# A nanobody against the ribonuclease VapC

The surface this nanobody covers on the bacterial ribonuclease VapC is mostly helical, with neighbouring loops and a little strand at its border. Structures and outcomes alike come from a computer model, and nothing here is measured in the lab.

Target sequence: MVFVDTSALYALLDRDDAHHQEAAQAFVDLLRRRVRLHTHAYVVVESFALVQRRLGMEAARVLAHDLLGVVRVAPVDEGLHQAALTATLASGRRDVSLVDWTSFLFMRDRKIEKAFAYDAHFWEQGFKPVQENHG

Starting binder: EVQLLESGGGLVQPGGSLRLSCAASGRVSSINNLAWFRQAPGKERELVSEITKDGKLDYADSVKGRFTISRDNSKNTLYLQMNSLKPEDTAVYYCNAWKITSDQLHFYWGQGTLVTVSS

Structure prediction before any mutation:
């Protein structure tokens, strides 16, 4: 299983993103290897807000219909929400968002070790990047 | 700018056969790969089979030897011949096309066709 972060979804959609080409290749390789792709509702909301504002509605349609069609989106239940909110406030770090903490706790609860992401906070938390060569 | 339309789904008994078709229209000459995905109730879509621009074939292990992907370039049509069908093959089957241009990955989906394998 691989967790899909906003930074990867955005990189796939924004051709000017420094990671665009890398993300496109990684995404196709993940699909060909039949890797199960997971995310949660807060990533989806964050991704839509960002994509609508920066890239427009054509990109938002691609996100909704084309990319999220192969990603399993889990709801964020009350327990995960409260745990993530507590972690956000206790950490006191302005640069690690509620969505990030939701993602880290989601991954730990589900025992997901790898993230498809271009956000260093995932590595700081001990998660690993997606790699086609060794997994 | 690419439209995909699936057909050929239906109800079939275990051990039976179906042939799915996917008619592609629009800017089809720019498509790199064509594929079939399927989605069982309560599950994510999974890649069933792919045929690349250069003609390489790929199959999920669960369908190898039973399913055959092919295409007819003169009709811009993708096929999936499904033999020896099992109840676990029950799903909505989606035709998929993708391309990577110098600037962007594009995915295109059909609306899906339902295959039900039951007695």
């Amino acid at each position: 299983m691989v967790f899909v972060d906003t930074s990867a979804l955005y990189a796939l959609l924004d051709r000017d993103d420094a990671h665009h080409q890398e993300a496109a290749q990684a995404f196709v390789d993940l699909l060909r290897r039949r890797v199960r792709l997971h995310t949660h509702a807060y990533v989806v909301v964050e991704s839509f807000a960002l994509v609508q504002r920066r890239l427009g509605m054509e990109a938002a349609r691609v996100l909704a219909h084309d990319l999220l069609g192969v990603v399993r989106v889990a709801p964020v239940d009350e327990g995960l929400h409260q745990a993530a909110l507590t972690a956000t406030l206790a950490s006191g770090r302005r640069d690690v968002s509620l969505v990030d903490w939701t993602s880290f706790l989601f991954m730990r609860d589900r025992k997901i070790e790898k993230a498809f992401a271009y956000d260093a906070h995932f590595w700081e938390q001990g998660f690993k990047p997606v790699q086609e060569n060794h997994g | 700018e690419v439209q995909l339309l699936e057909s050929g789904g239906g109800l079939v008994q275990p051990g039976g056969s179906l042939r799915l078709s996917c008619a592609a229209s629009g800017r089809v000459s720019s498509i790199n790969n064509l594929a079939w995905f399927r989605q069982a109730p309560g599950k994510e879509r999974e890649l069933v089979s792919e045929i690349t621009k250069d003609g390489k074939l790929d199959y999920a292990d669960s369908v190898k030897g039973r399913f055959t992907i092919s295409r007819d370039n003169s009709k811009n049509t993708l096929y999936l011949q499904m033999n020896s069908l099992k109840p676990e093959d029950t799903a909505v089957y989606y035709c998929n096309a993708w391309k990577i241009t110098s600037d962007q990955l594009h995915f295109y989906w059909g609306q899906g066709t339902l295959v039900t394998v039951s007695s």

Numbering is sequential along each chain, without an antibody numbering scheme. Target residues are marked as such, and all others belong to the binder. Each design mutates the running best, initially the starting binder, and is compared with it.

## Design 1: W98G/Q104H

Problem: Say whether W98G/Q104H is predicted to hurt or help binding.

Solution: It hurts predicted binding badly. In CDR3, W98 rests on target V28, and Q104 makes a backbone hydrogen bond with target H20. The variant cannot be placed reliably. Glycine removes a large nonpolar surface and loosens the chain, a plausible cause, though Q104H may contribute.

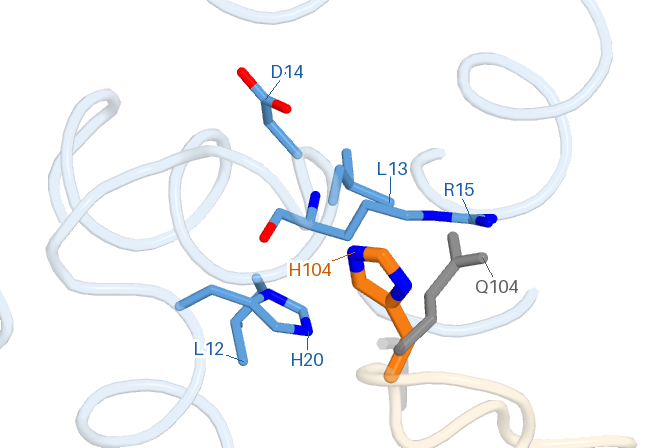
Q104H near target R15 and H20, with the variant laid onto the earlier pose, the old side chain gray, the new one orange and target residues blue. In every panel, a dashed line is a polar contact in that particular model; the text counts only contacts that most of the models share.

## Design 2: K56S/Q104G

Problem: Is the K56S/Q104G variant expected to bind less well than the running best?

Solution: Yes, weaker binding is expected, and its placement is uncertain. K56 in CDR2 has no consistent contact to lose. Glycine may make the backbone at 104 too flexible to hold its hydrogen bond with target H20, but neither mutation is tested alone.

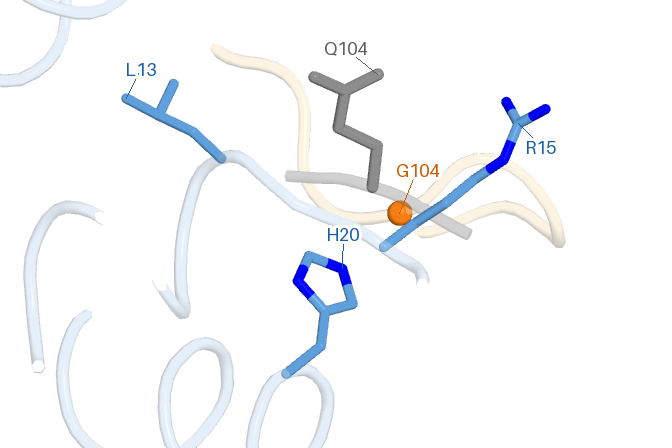
Q104G beside target L13, R15 and H20.

## Design 3: D58Y

Problem: Explain what D58Y does to modelled binding.

Solution: It severely impairs modelled binding. D58 in CDR2 forms a salt bridge with target R34, a loop residue. Tyrosine is neutral and much bulkier, and no dependable pose emerges. This single mutation suggests that the arginine needs a compact, acidic partner.

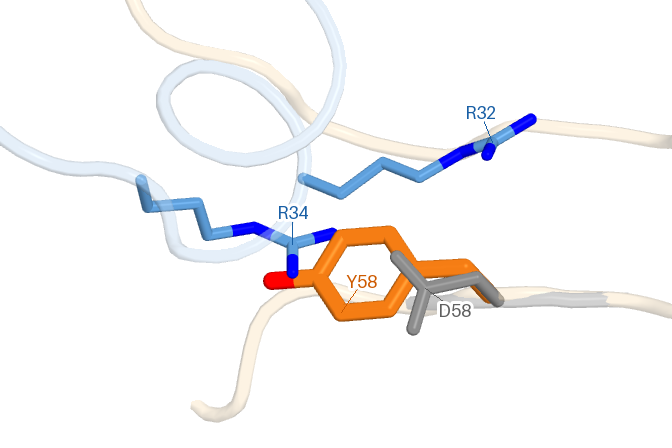
D58Y near target R32 and R34, with the variant laid onto the earlier pose.

## Design 4: D103S

Problem: Going by the predictions, is D103S worth synthesizing for tighter binding?

Solution: Probably not, as predicted binding looks unchanged. D103 in CDR3 lies against target R15 and makes a backbone hydrogen bond with target H20. Serine only grazes them and target Q21, while I100 gains contact with target V28. The aspartate seems dispensable, and the running best stays.

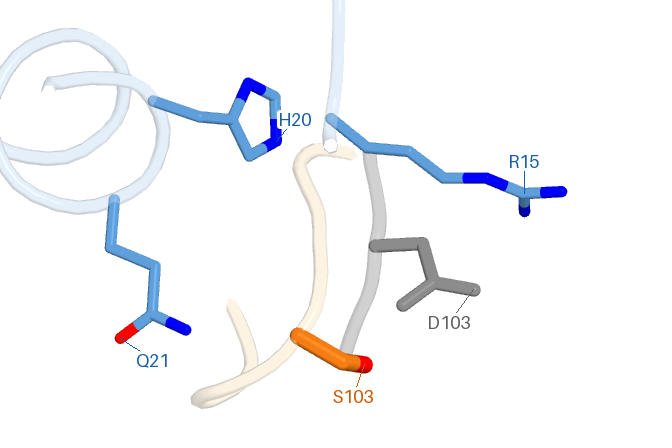
D103S beside target R15, H20 and Q21.

## Design 5: N33D/D103R

Problem: With N33D/D103R, does the modelled binder become less sticky toward the target?

Solution: No, it is predicted to become stickier, and it is the new running best. In CDR1, N33 only brushes target R32, whereas aspartate forms a salt bridge with it. R103 gives up the aspartate's contacts for glancing ones with target R15, H20 and Q21, and I100 gains contact with target Q25. The salt bridge is a tempting explanation, but the pair does not isolate it.

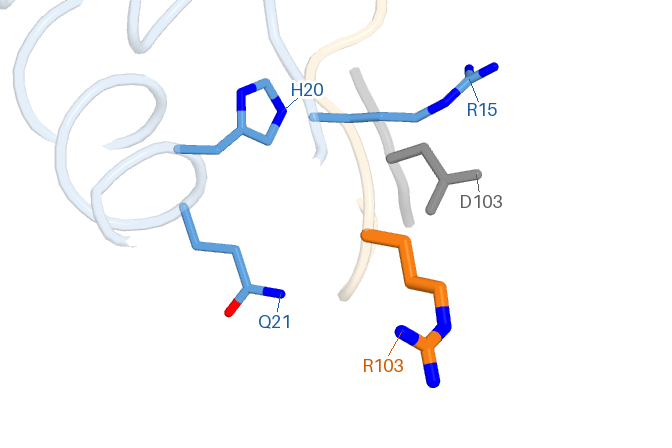
D103R beside target R15, H20 and Q21.

## Design 6: Y59L/L105T

Problem: Say whether Y59L/L105T hurts or helps computed binding.

Solution: It hurts computed binding greatly, leaving no trustworthy pose. Y59 in CDR2 only skims target R34. L105 in CDR3 sits against target A24 and makes a backbone hydrogen bond with target H20. Short, polar threonine probably suits that nonpolar spot poorly, though losing the tyrosine could also matter.

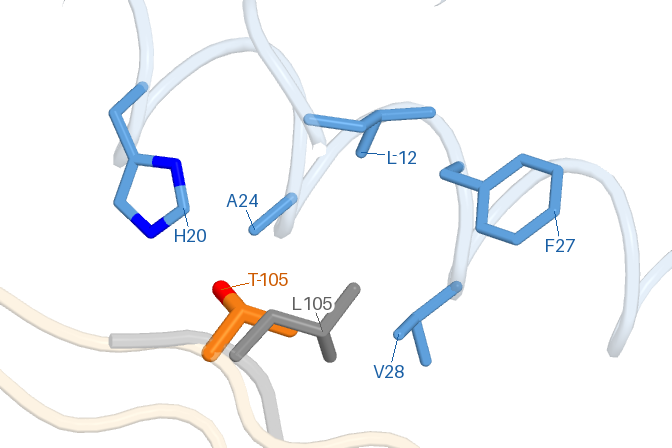
L105T among target L12, H20, A24, F27 and V28.

## Design 7: Y59K

Problem: Is the Y59K variant predicted to bind less well than the running best?

Solution: Yes, it is predicted to bind less well. Both side chains make only marginal contact with target R34, so the local contacts explain little. Farther away, L105 loses its backbone hydrogen bond with target H20. The tyrosine may support the binder's own shape, which would fit Design 6 too.

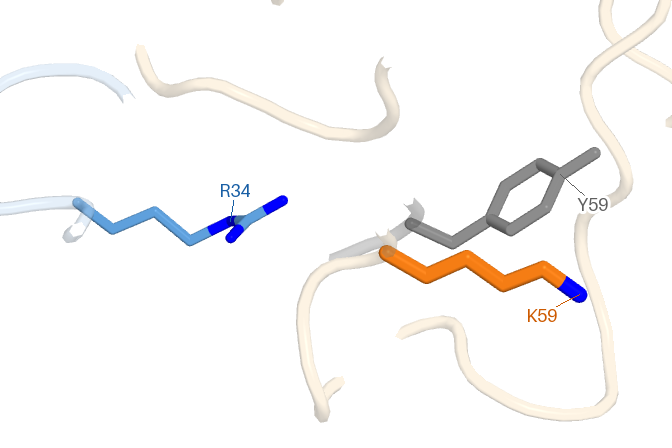
Y59K beside target R34.

## Design 8: L105F

Problem: Explain what L105F does to predicted binding.

Solution: It enhances predicted binding and is carried forward. Phenylalanine keeps leucine's contact with target A24 and the backbone hydrogen bond with target H20, and also reaches target L12, F27 and V28. Q104 now leans on target R15. The larger ring appears to fill a hydrophobic patch on the helices that leucine only partly covers.

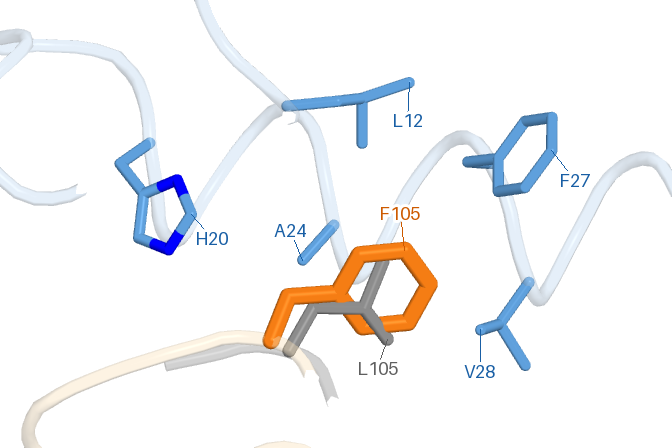
L105F among target L12, H20, A24, F27 and V28.

## Design 9: F107L

Problem: If the goal is tighter binding, do the predictions make F107L worth synthesizing?

Solution: No, it is expected to bind worse. F107 in CDR3 spans target F27, L31 and D66, while leucine retains only target D66. I100 also slips off target A24, although framework R45 gains contact with target V70. Leucine seems too small to reach the nonpolar side of this site.

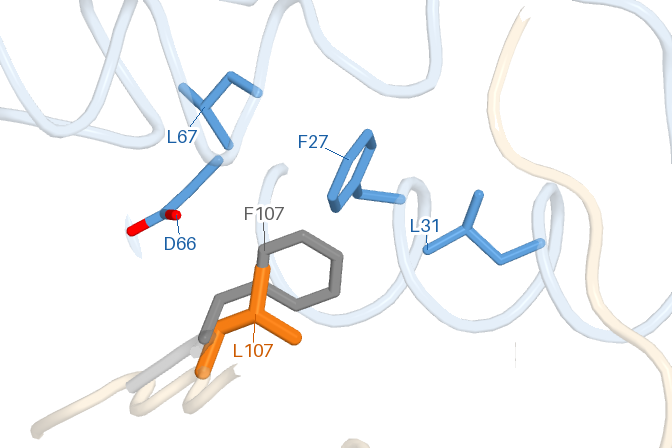
F107L among target F27, L31, D66 and L67.

## Design 10: D33R/E50Q

Problem: Is D33R/E50Q expected to make the binder less sticky?

Solution: Yes, far less sticky in the prediction, with no settled pose. D33 and the CDR2 residue E50 both form salt bridges with target R32, and E50 also lies against it. The mutations remove both negative charges and put a positive one nearby. Lost attraction and added repulsion are likely causes, in unknown shares.

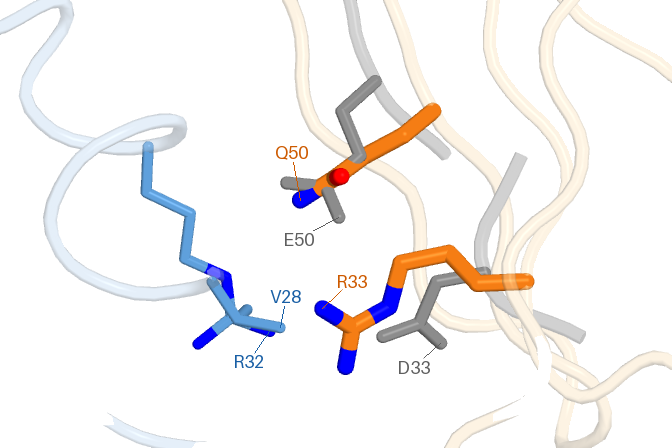
E50Q and D33R near target V28 and R32.

## Design 11: D33Q/W98V

Problem: Say whether D33Q/W98V should hurt or help binding, as modelled.

Solution: It hurts modelled binding sharply. Q33 trades the salt bridge with target R32 for a hydrogen bond. W98 covers target V28 and R32, but valine hardly reaches even the first. In the framework, F37 leaves target L31, and E44 loses its salt bridge with target R36. As in Design 1, losing the large ring is suspect but not isolated.

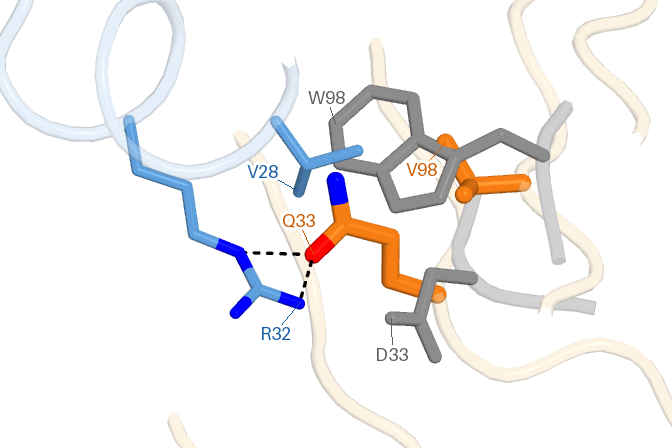
W98V and D33Q near target V28 and R32.

## Design 12: I100P

Problem: Does the I100P variant have weaker computed binding than the running best?

Solution: Yes, its computed binding is weaker. I100 in CDR3 nestles against target A24 and Q25, while proline makes no lasting contact. T101 loses its backbone hydrogen bond with target Q21, and F37 leaves target L31. Proline's constrained backbone probably reshapes the loop.

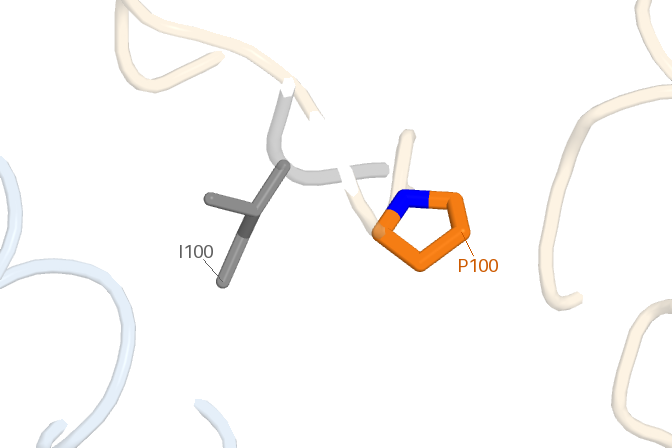
I100P, with the old binder laid onto the new pose and no target residue close enough to draw.

## Design 13: L57I/F105L

Problem: Explain how L57I/F105L is expected to affect binding.

Solution: It impairs predicted binding. Neither residue at CDR2 position 57 engages the target consistently. L105 merely skims the patch that phenylalanine covers, T101 loses its bond with target Q21, and Q104 leaves target R15. Since this undoes Design 8, F105L is the likelier cause.

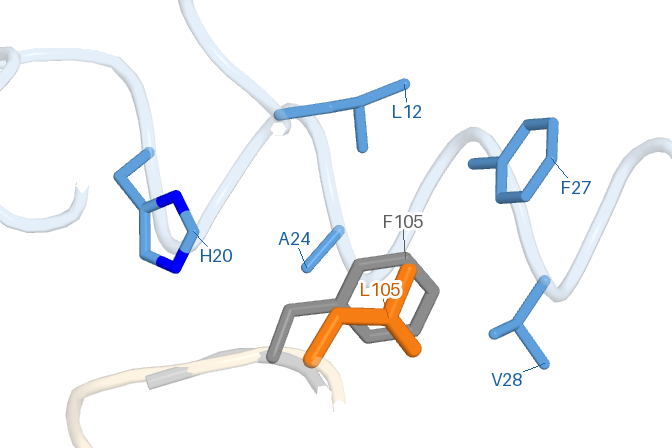
F105L among target L12, H20, A24, F27 and V28.

## Design 14: I31N/D33N

Problem: On computed evidence, is I31N/D33N worth synthesizing for tighter binding?

Solution: Likely so, since predicted binding improves, and it becomes the running best. CDR1 position 31 has no regular target contact before or after. N33 gives up the salt bridge and only brushes target R32, while R45 gains contact with target V70. These contacts do not readily explain the gain, but they suggest that the salt bridge from 33 is optional.

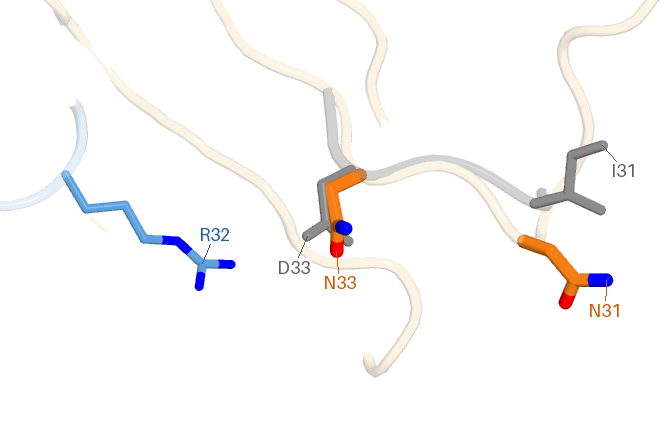
D33N and I31N, shown with target R32.

## Design 15: T52E/F107M

Problem: With T52E/F107M, is the binder predicted to become less sticky?

Solution: Yes, it is predicted to be less sticky. In CDR2, E52 turns a faint contact with target R32 into a salt bridge, and framework G42 gains a backbone hydrogen bond with target R72. However, M107 keeps target F27 while losing target L31 and D66. E50 no longer lies against target R32, nor F37 against target V70. Design 9 suggests that the missing ring matters, though T52E may share the blame.

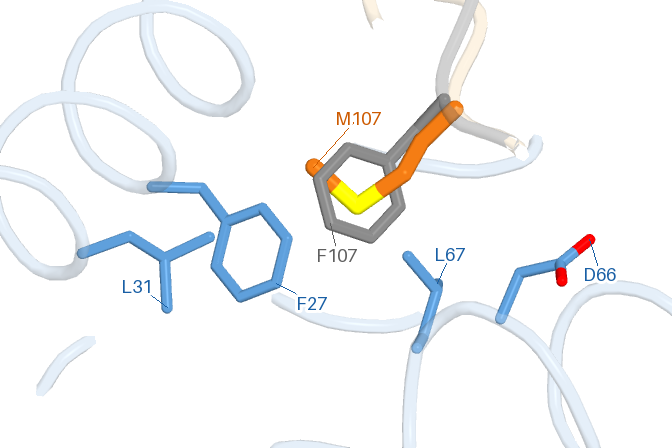
F107M among target F27, L31, D66 and L67.

## Design 16: W98Y/F105L

Problem: Say whether W98Y/F105L hurts or helps predicted binding.

Solution: It hurts predicted binding heavily. Y98 still meets target V28 but hydrogen-bonds to target R32 instead of lying against it. L105 holds target H20, A24 and F27 but loses target L12 and V28. F37 and R45 leave target V70 and G69, respectively. Shrinking both side chains probably loosens the fit, though the cost of W98Y alone is unknown.

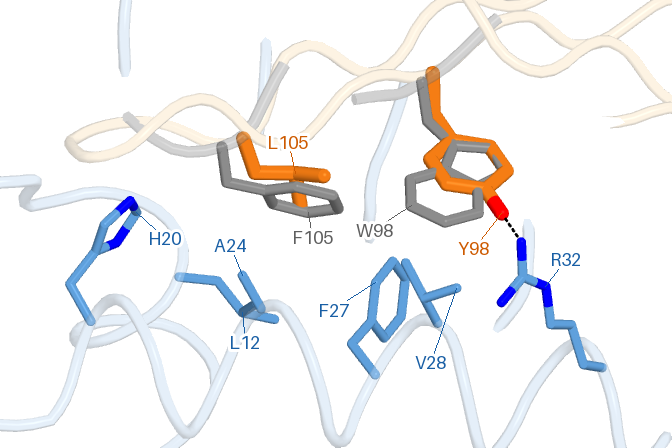
F105L and W98Y near target L12, A24, F27, V28 and R32.

## What the target wants from a binder

The best overall is Design 14, which has a confidently modelled interface and is predicted to bind far better than the start. It carries I31N/D103R/L105F, with position 33 back to asparagine.

Final binder: EVQLLESGGGLVQPGGSLRLSCAASGRVSSNNNLAWFRQAPGKERELVSEITKDGKLDYADSVKGRFTISRDNSKNTLYLQMNSLKPEDTAVYYCNAWKITSRQFHFYWGQGTLVTVSS

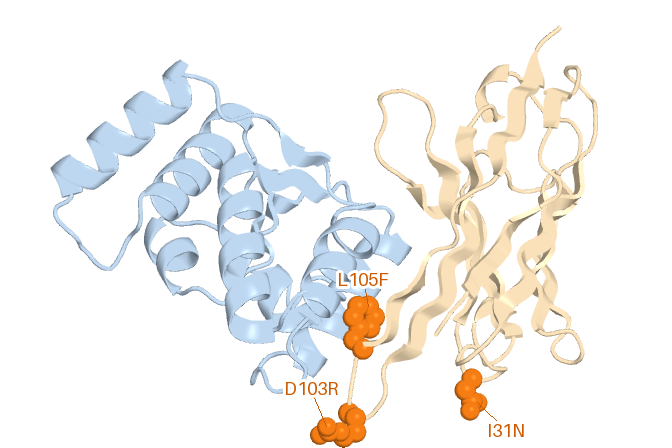
The final complex, with the target pale blue, the binder pale orange and side chains that differ from the start as orange spheres.

The predictions favor large aromatic side chains in CDR3: F105 over target L12, A24, F27 and V28, F107 over target F27, L31 and D66, and, on evidence from paired mutations only, W98 over target V28 and R32. Nonpolar I100 adds contact with target A24 and Q25, while the loop's backbone bonds to target H20 and Q21.

They also favor acidic partners for the target's arginines, most clearly D58 for target R34 and probably E50 for target R32. The framework, never mutated here, contributes E44 for target R36 and R72, L47 against target R32 and R34, and F37, R45 and W109 around target V70.

Position 103 is tolerant, even of arginine near target R15, and extra acids at 33 or 52 bring no dependable gain. The predictions argue against shrinking the aromatic side chains, removing the charge at 58, replacing Y59 or putting proline at 100.